Student: The target is ferrous iron transport protein A from Williamsia: MSITTDRLRSRAVADHEVTIGEVAVSDLPLGTSAVVSRLCADADPSAARRFFDLGFAPGAEVVAVRRAPMRGPVVVRVAGYEIALRRRQADCIKVIAAA

The starting nanobody is: QVQLVESGGGLVQAGDSLRLSCAASGRISPIAMMGWFRQALGKEREFVAVIFWRVSIAYYTDSVKGRFTISRDNAKNTVYLQMNSLKPEDTAVYYCARIEFQGYLKVTRSDDYAYWGQGTQVTVSS

The two are predicted to dock like this:
Amino acid sequence: MSITTDRLRSRAVADHEVTIGEVAVSDLPLGTSAVVSRLCADADPSAARRFFDLGFAPGAEVVAVRRAPMRGPVVVRVAGYEIALRRRQADCIKVIAAA
Amino acid sequence: QVQLVESGGGLVQAGDSLRLSCAASGRISPIAMMGWFRQALGKEREFVAVIFWRVSIAYYTDSVKGRFTISRDNAKNTVYLQMNSLKPEDTAVYYCARIEFQGYLKVTRSDDYAYWGQGTQVTVSS
């Protein structure tokens, strides 16, 4: 089942409603602001704690700044600084974003 | 336990400005959104604007873009709606509302909002 695809299809339809969904920060379009909703702690609680301490707390603003070529790391701005995230790390930071 | 109290409504002339306030009691989740709906006589309640509680990311219905600005003051637990260039069609009861993010939602749907104020009347004469 593809809940994420359904959200994206709603956003892409000629629909005047504003749809909000949770996506991984790795999928956030460049230049877009979003709000951290949660971190994936179940696979690696220590990594989740480290990112929480770096500023990825629920409610924090995150901006996707740039992406390295060839689908490389994603650079984001959070808590007043920029940090490069490998895709695996970025996949575990969930953010709330809209069309 | 959550209470929302609107204020700032009134009777104004077309072209005037008004600022609505919505004071919230209690703690507000970092991922909550607060916003405004309005209901004109004989019409269904319609979305006006919504803002995230912790960040200045906001959404507006098309008919108010460029004229209305939503903002918040976290220290006062208050959300504002600055309404400029008011038109007679903006006449309505304005309701403050709050929603907690739940993974996927359409912020324009009133049915998804759990907390509502009592409303404040805005009347714009021609």

Where do they meet?

Tutor: All structures and binding effects here are computed predictions, with no experimental measurements behind them. Numbering runs sequentially along each chain, without an antibody scheme.

The site is mostly strands and loops. In the binder's CDR3 loop, Gly103, Leu105 and Val107 form backbone hydrogen bonds with target Glu22, Ile20 and Val18, respectively. Binder Phe101 lies across target Ile20 and Ile96, and binder Lys106 forms a salt bridge with target Glu17. CDR1 meets target Pro58 and Ile96, while CDR2 covers a patch including Ser33, Val35 and Glu61.

Student: What does R54S do in CDR2?

Tutor: It gives a predicted gain and is carried forward. Arg54 only grazes target Gly59, whereas serine settles against it. Glycine has no side chain, so a short residue may fit its exposed backbone more easily than a long, charged one.

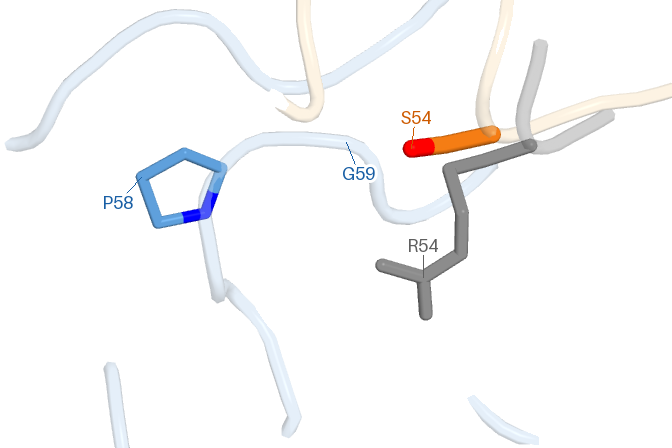
R54S beside target Pro58 and Gly59, with the old side chain gray, the new one orange and target residues blue. In every panel, a dashed line is a polar contact in that particular model; the text counts only contacts that most of the models share.

Student: What about adding I31L, Y59F and G103P?

Tutor: Predicted binding is greatly reduced, so they are dropped. Beforehand, Ile31 touches target Pro58 and Ile96, Tyr59 covers target Val18, Ile20 and Ala98, and Gly103 bonds to target Glu22. Proline lacks a backbone NH and could disturb that pairing, but the mutant cannot be placed reliably, and no mutation is isolated.

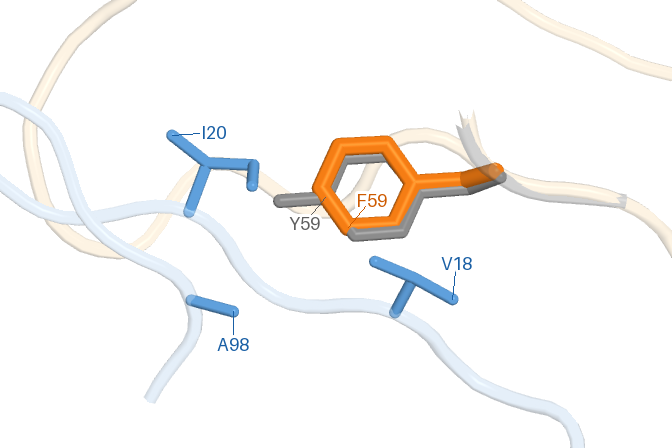
Y59F with target Val18, Ile20 and Ala98.

Student: And P30S in CDR1?

Tutor: That is a predicted loss, and proline stays. Pro30 merely brushes target Pro58 and Gly59, and the mutant's placement is uncertain, so contacts explain little. Proline's rigidity may help shape the loop.

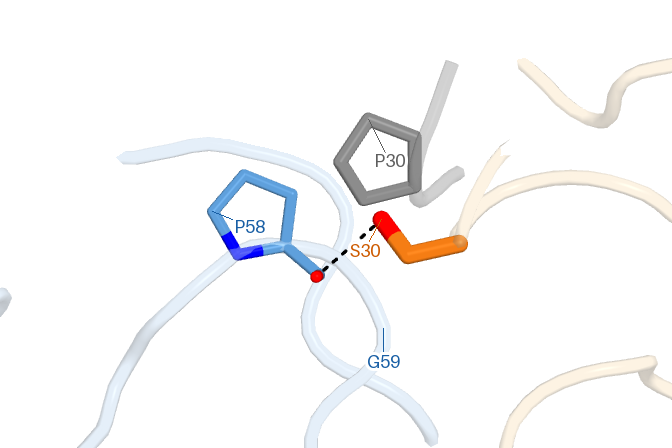
P30S near target Pro58 and Gly59.

Student: How do S54N, I57R and G103Q fare together?

Tutor: They bring a large predicted loss and are discarded. In the best design so far, Ser54 meets target Gly59, Ile57 meets target Ser33, and Gly103 pairs with target Glu22. Every replacement is larger, so crowding is plausible, though there is no dependable pose to show it.

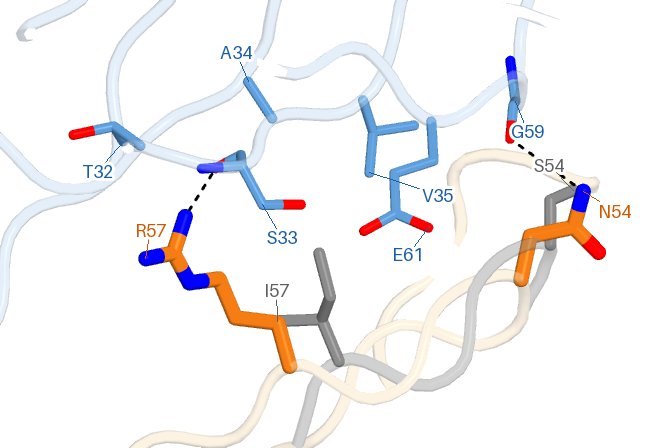
I57R and S54N with target Ser33, Val35, Gly59 and Glu61.

Student: What happens with V55K, I57F and Y104K?

Tutor: Predicted binding falls sharply, and the mutant is set aside. Val55 normally rests on target Val35 and Glu61, Ile57 on target Ser33, and Tyr104 on target Thr19. Lysine near a glutamate may look attractive, but the new contacts are unresolved, and the blame cannot be divided.

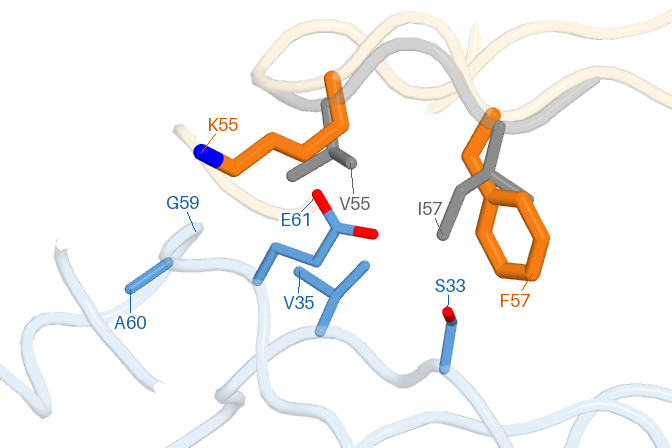
V55K and I57F with target Ser33, Val35 and Glu61.

Student: And F101V in CDR3?

Tutor: Predicted binding is about the same, so Phe101 stays. Valine keeps the ring's contacts with target Ile20 and Ile96 but gives up Gly21 and Glu22. Binder Ile31 also trades target Pro58 for Ser37. Nonpolar contact with the isoleucines may be the useful part of this position.

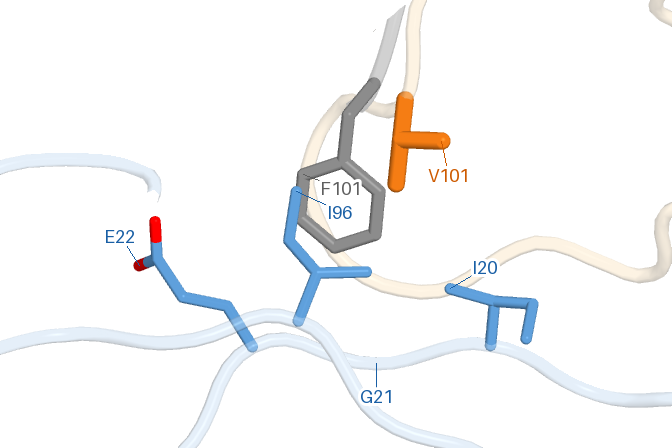
F101V with target Ile20, Gly21, Glu22 and Ile96.

Student: What does V55H do alone?

Tutor: It causes a large predicted loss and is rejected. Valine fits against target Val35 and Glu61, while the histidine mutant has no trustworthy placement. A rigid, polar ring probably suits this spot less than an aliphatic side chain does.

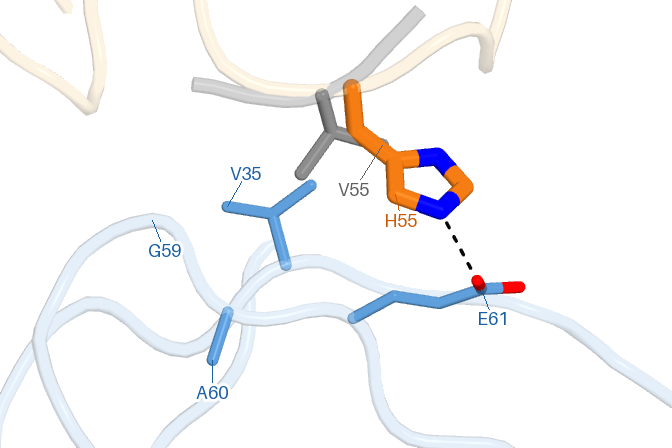
V55H with target Val35 and Glu61.

Student: How about Y59M, F101I and V107L?

Tutor: Predicted binding is much reduced, and none is kept. The original residues all touch target Ile20, with Tyr59 and Val107 also covering target Val18. The replacements remain hydrophobic, which suggests that shape matters too, although their own contacts cannot be read reliably.

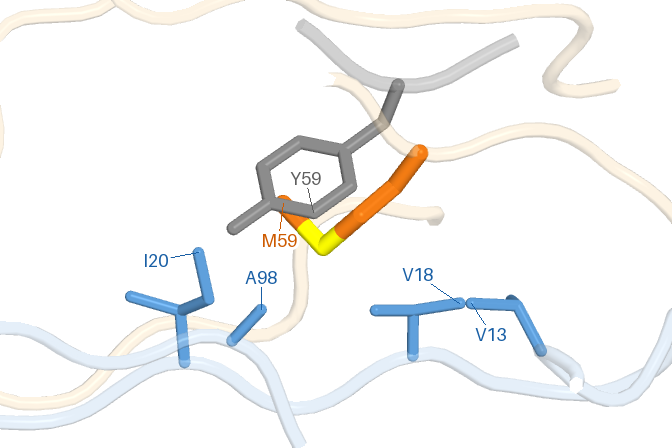
Y59M with target Val13, Val18, Ile20 and Ala98.

Student: What comes of I57Y?

Tutor: A predicted loss, so Ile57 remains. Isoleucine leans on target Ser33. Tyrosine keeps that contact, reaches target Ala98 and hydrogen-bonds to Ser33 and Glu61, but binder Val55 loses touch with Glu61. The new bonds may not repay that lost packing and the cost of stripping water from polar groups.

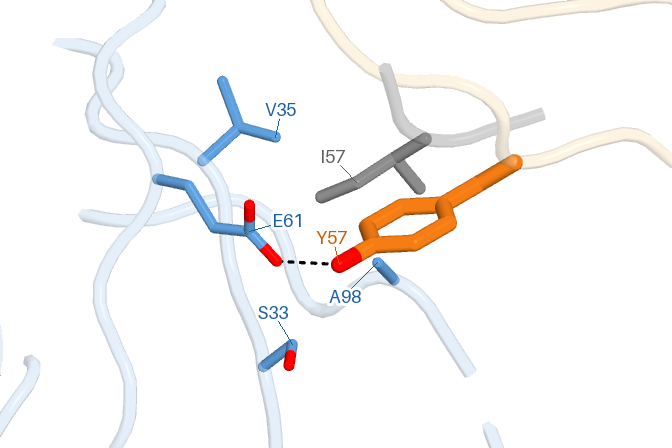
I57Y with target Ser33, Glu61 and Ala98.

Student: And P30V with F101R?

Tutor: The pair gives a large predicted loss and is dropped. Pro30 sits lightly by target Pro58 and Gly59, while Phe101 spans target Ile20, Gly21, Glu22 and Ile96. A charge among those isoleucines could be costly, as could a looser CDR1, but no clear pose emerges to settle it.

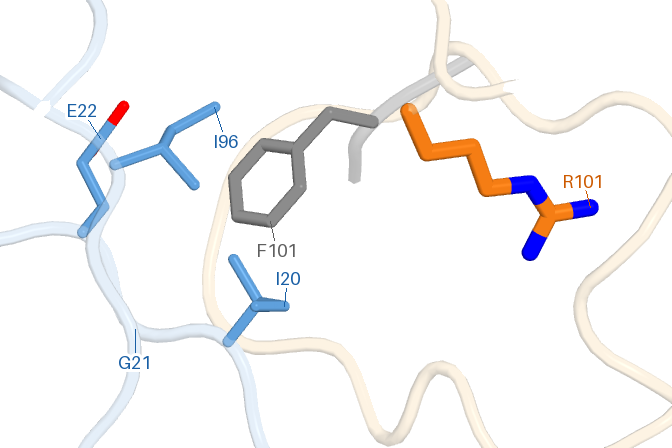
F101R with target Ile20, Gly21, Glu22 and Ile96.

Student: What about V55L and L105I?

Tutor: Predicted binding is essentially unchanged, and neither is adopted. Leu55 keeps target Val35 and Glu61 and adds Ser33 and Ala34, while Ile105 preserves the backbone bond to target Ile20 and packs against it. The binder shifts, gaining some contacts elsewhere and losing others, including that of its Thr108 with target Val18. These changes may cancel out.

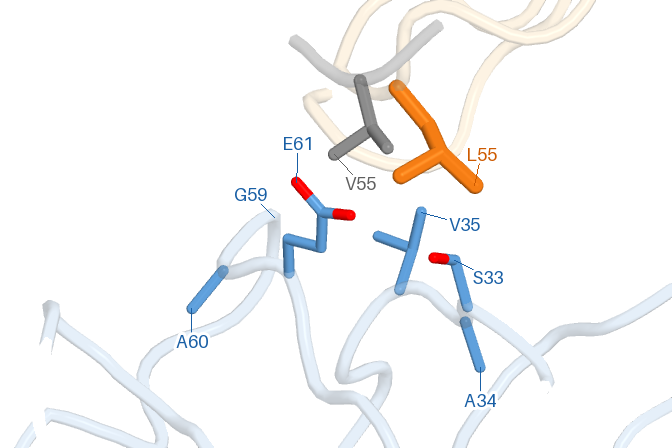
V55L with target Ser33, Ala34, Val35 and Glu61.

Student: How does M33L with Y104K fare?

Tutor: Predicted binding is improved, making this the best design so far. In CDR1, Met33 has no lasting target contact, whereas leucine reaches target Ile20. Lys104 lies against target Thr19, as tyrosine did. Binder Pro30 also settles onto target Pro58, while binder Tyr59 leaves target Ala98. Extra hydrophobic cover for Ile20 is a plausible cause, but neither mutation is tested alone.

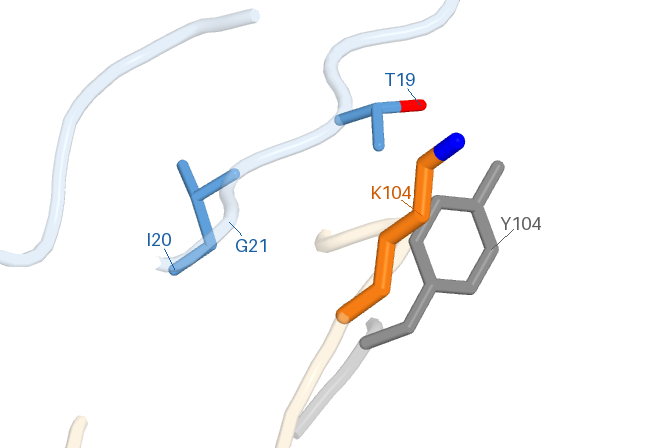
Y104K with target Thr19, Ile20 and Gly21.

Student: From there, what do K104R and D111S do?

Tutor: They leave predicted binding about level and are not retained. Arginine touches target Thr19 just as lysine does, and binder position 111 has no stable target contact either way. Thr19 seems to accept several long side chains.

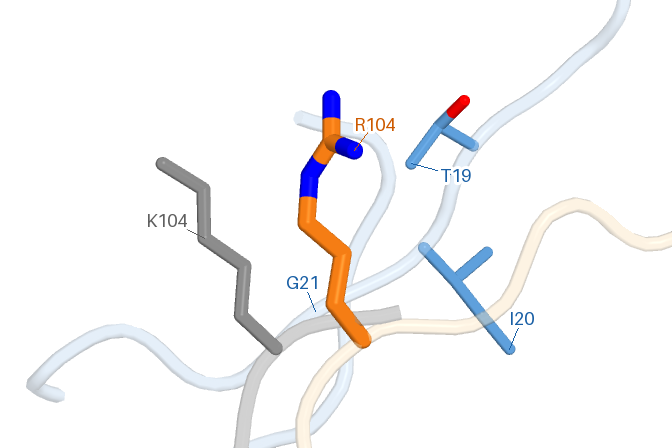
K104R with target Thr19, Ile20 and Gly21.

Student: And I99L, Q102S and L105M, all in CDR3?

Tutor: This mutant shows a predicted gain and becomes the best design so far. Binder positions 99 and 102 make no persistent target contact before or after. Met105 keeps the backbone bond to target Ile20 but loses leucine's packing there, and binder Phe52 and Tyr59 also lose Ile20. The contacts do not explain the gain.

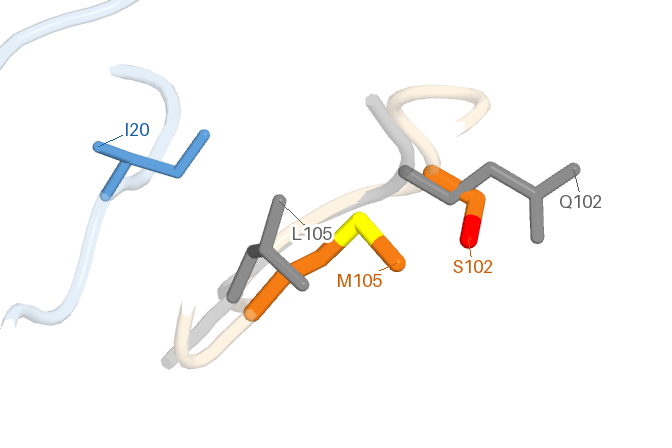
L105M and Q102S with target Ile20.

Student: What does D111S do by itself?

Tutor: Predicted binding hardly moves, so Asp111 stays. Neither side chain engages the target steadily, which probably explains why removing the charge matters little.

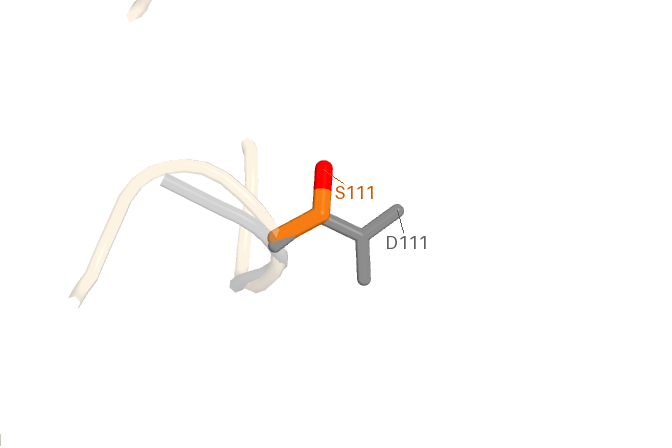
D111S, with no target residue near enough to draw.

Student: And D111S together with A114D?

Tutor: There is no appreciable predicted change, and the pair is left out. Neither CDR3 position holds on to the target, before or after. Binder Ile57 loses target Ala34 and binder Thr108 loses target Glu17, apparently at little cost.

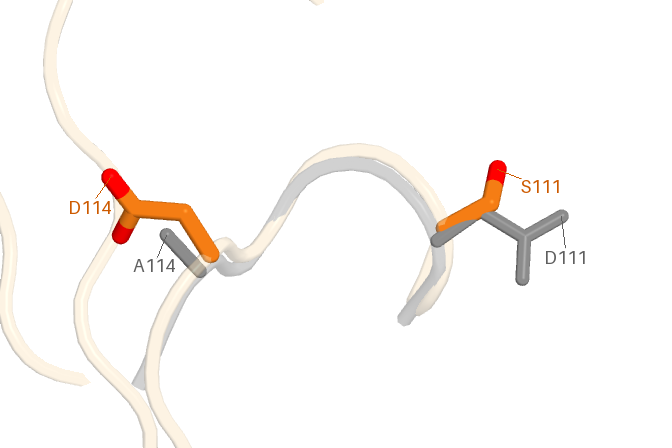
D111S and A114D, with no target residue near enough to draw.

Student: What about S54T and G103R?

Tutor: Predicted binding is reduced, so both are dropped. Thr54 keeps serine's contact with target Gly59 and adds a hydrogen bond to its backbone. Gly103 by now only skims target Ile20 and Gly21, and Arg103 restores the backbone bond to target Glu22. Added bonds do not account for a loss. Replacing glycine might strain the loop, but threonine could also be responsible.

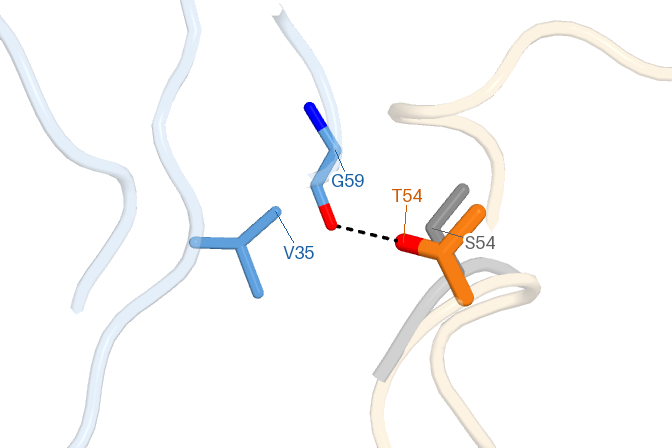
S54T with target Val35 and Gly59.

Student: Which design is best overall?

Tutor: The one carrying M33L, R54S, I99L, Q102S, Y104K and L105M, with a confidently modelled interface and a large predicted gain over the start: QVQLVESGGGLVQAGDSLRLSCAASGRISPIALMGWFRQALGKEREFVAVIFWSVSIAYYTDSVKGRFTISRDNAKNTVYLQMNSLKPEDTAVYYCARLEFSGKMKVTRSDDYAYWGQGTQVTVSS

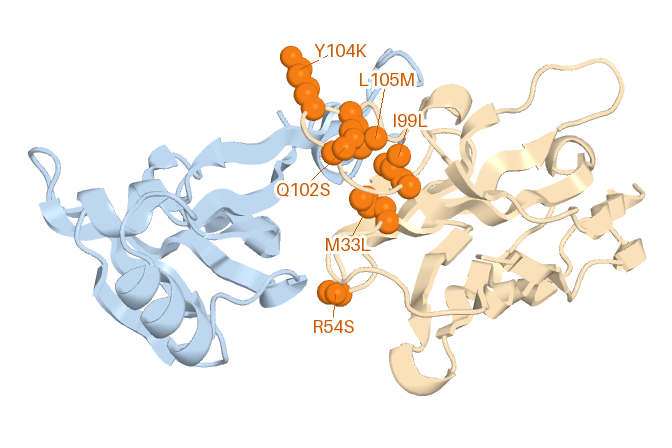
The final complex, with the target pale blue, the binder pale orange and side chains that differ from the start as orange spheres.

Student: So what does this target want from a binder?

Tutor: The predictions favor a CDR3 that pairs its backbone with target Val18 and Ile20, through binder positions 107 and 105, with hydrophobic side chains around it. Binder Leu33, Phe101 and Val107 cover target Ile20, binder Ile31, Phe52 and Phe101 cover target Ile96, and binder Tyr59 rests on target Val18. Valine also serves at 101, and either lysine or arginine at 104. The salt bridge from binder Lys106 to target Glu17 persists, though no mutant tests it.

In CDR2, they favor a small serine at 54 against target Gly59, an aliphatic residue at 55 against target Val35, and isoleucine at 57 beside target Ser33. In CDR1, they favor keeping Pro30.

The clearest things to avoid in the binder are histidine at 55, tyrosine at 57 and serine at 30. Replacing Gly103 or Tyr59, or putting a charge at 101, also accompanies predicted losses, though only in combined mutants. Extra hydrogen bonds alone are a poor guide here, since mutants can gain them and still lose predicted binding.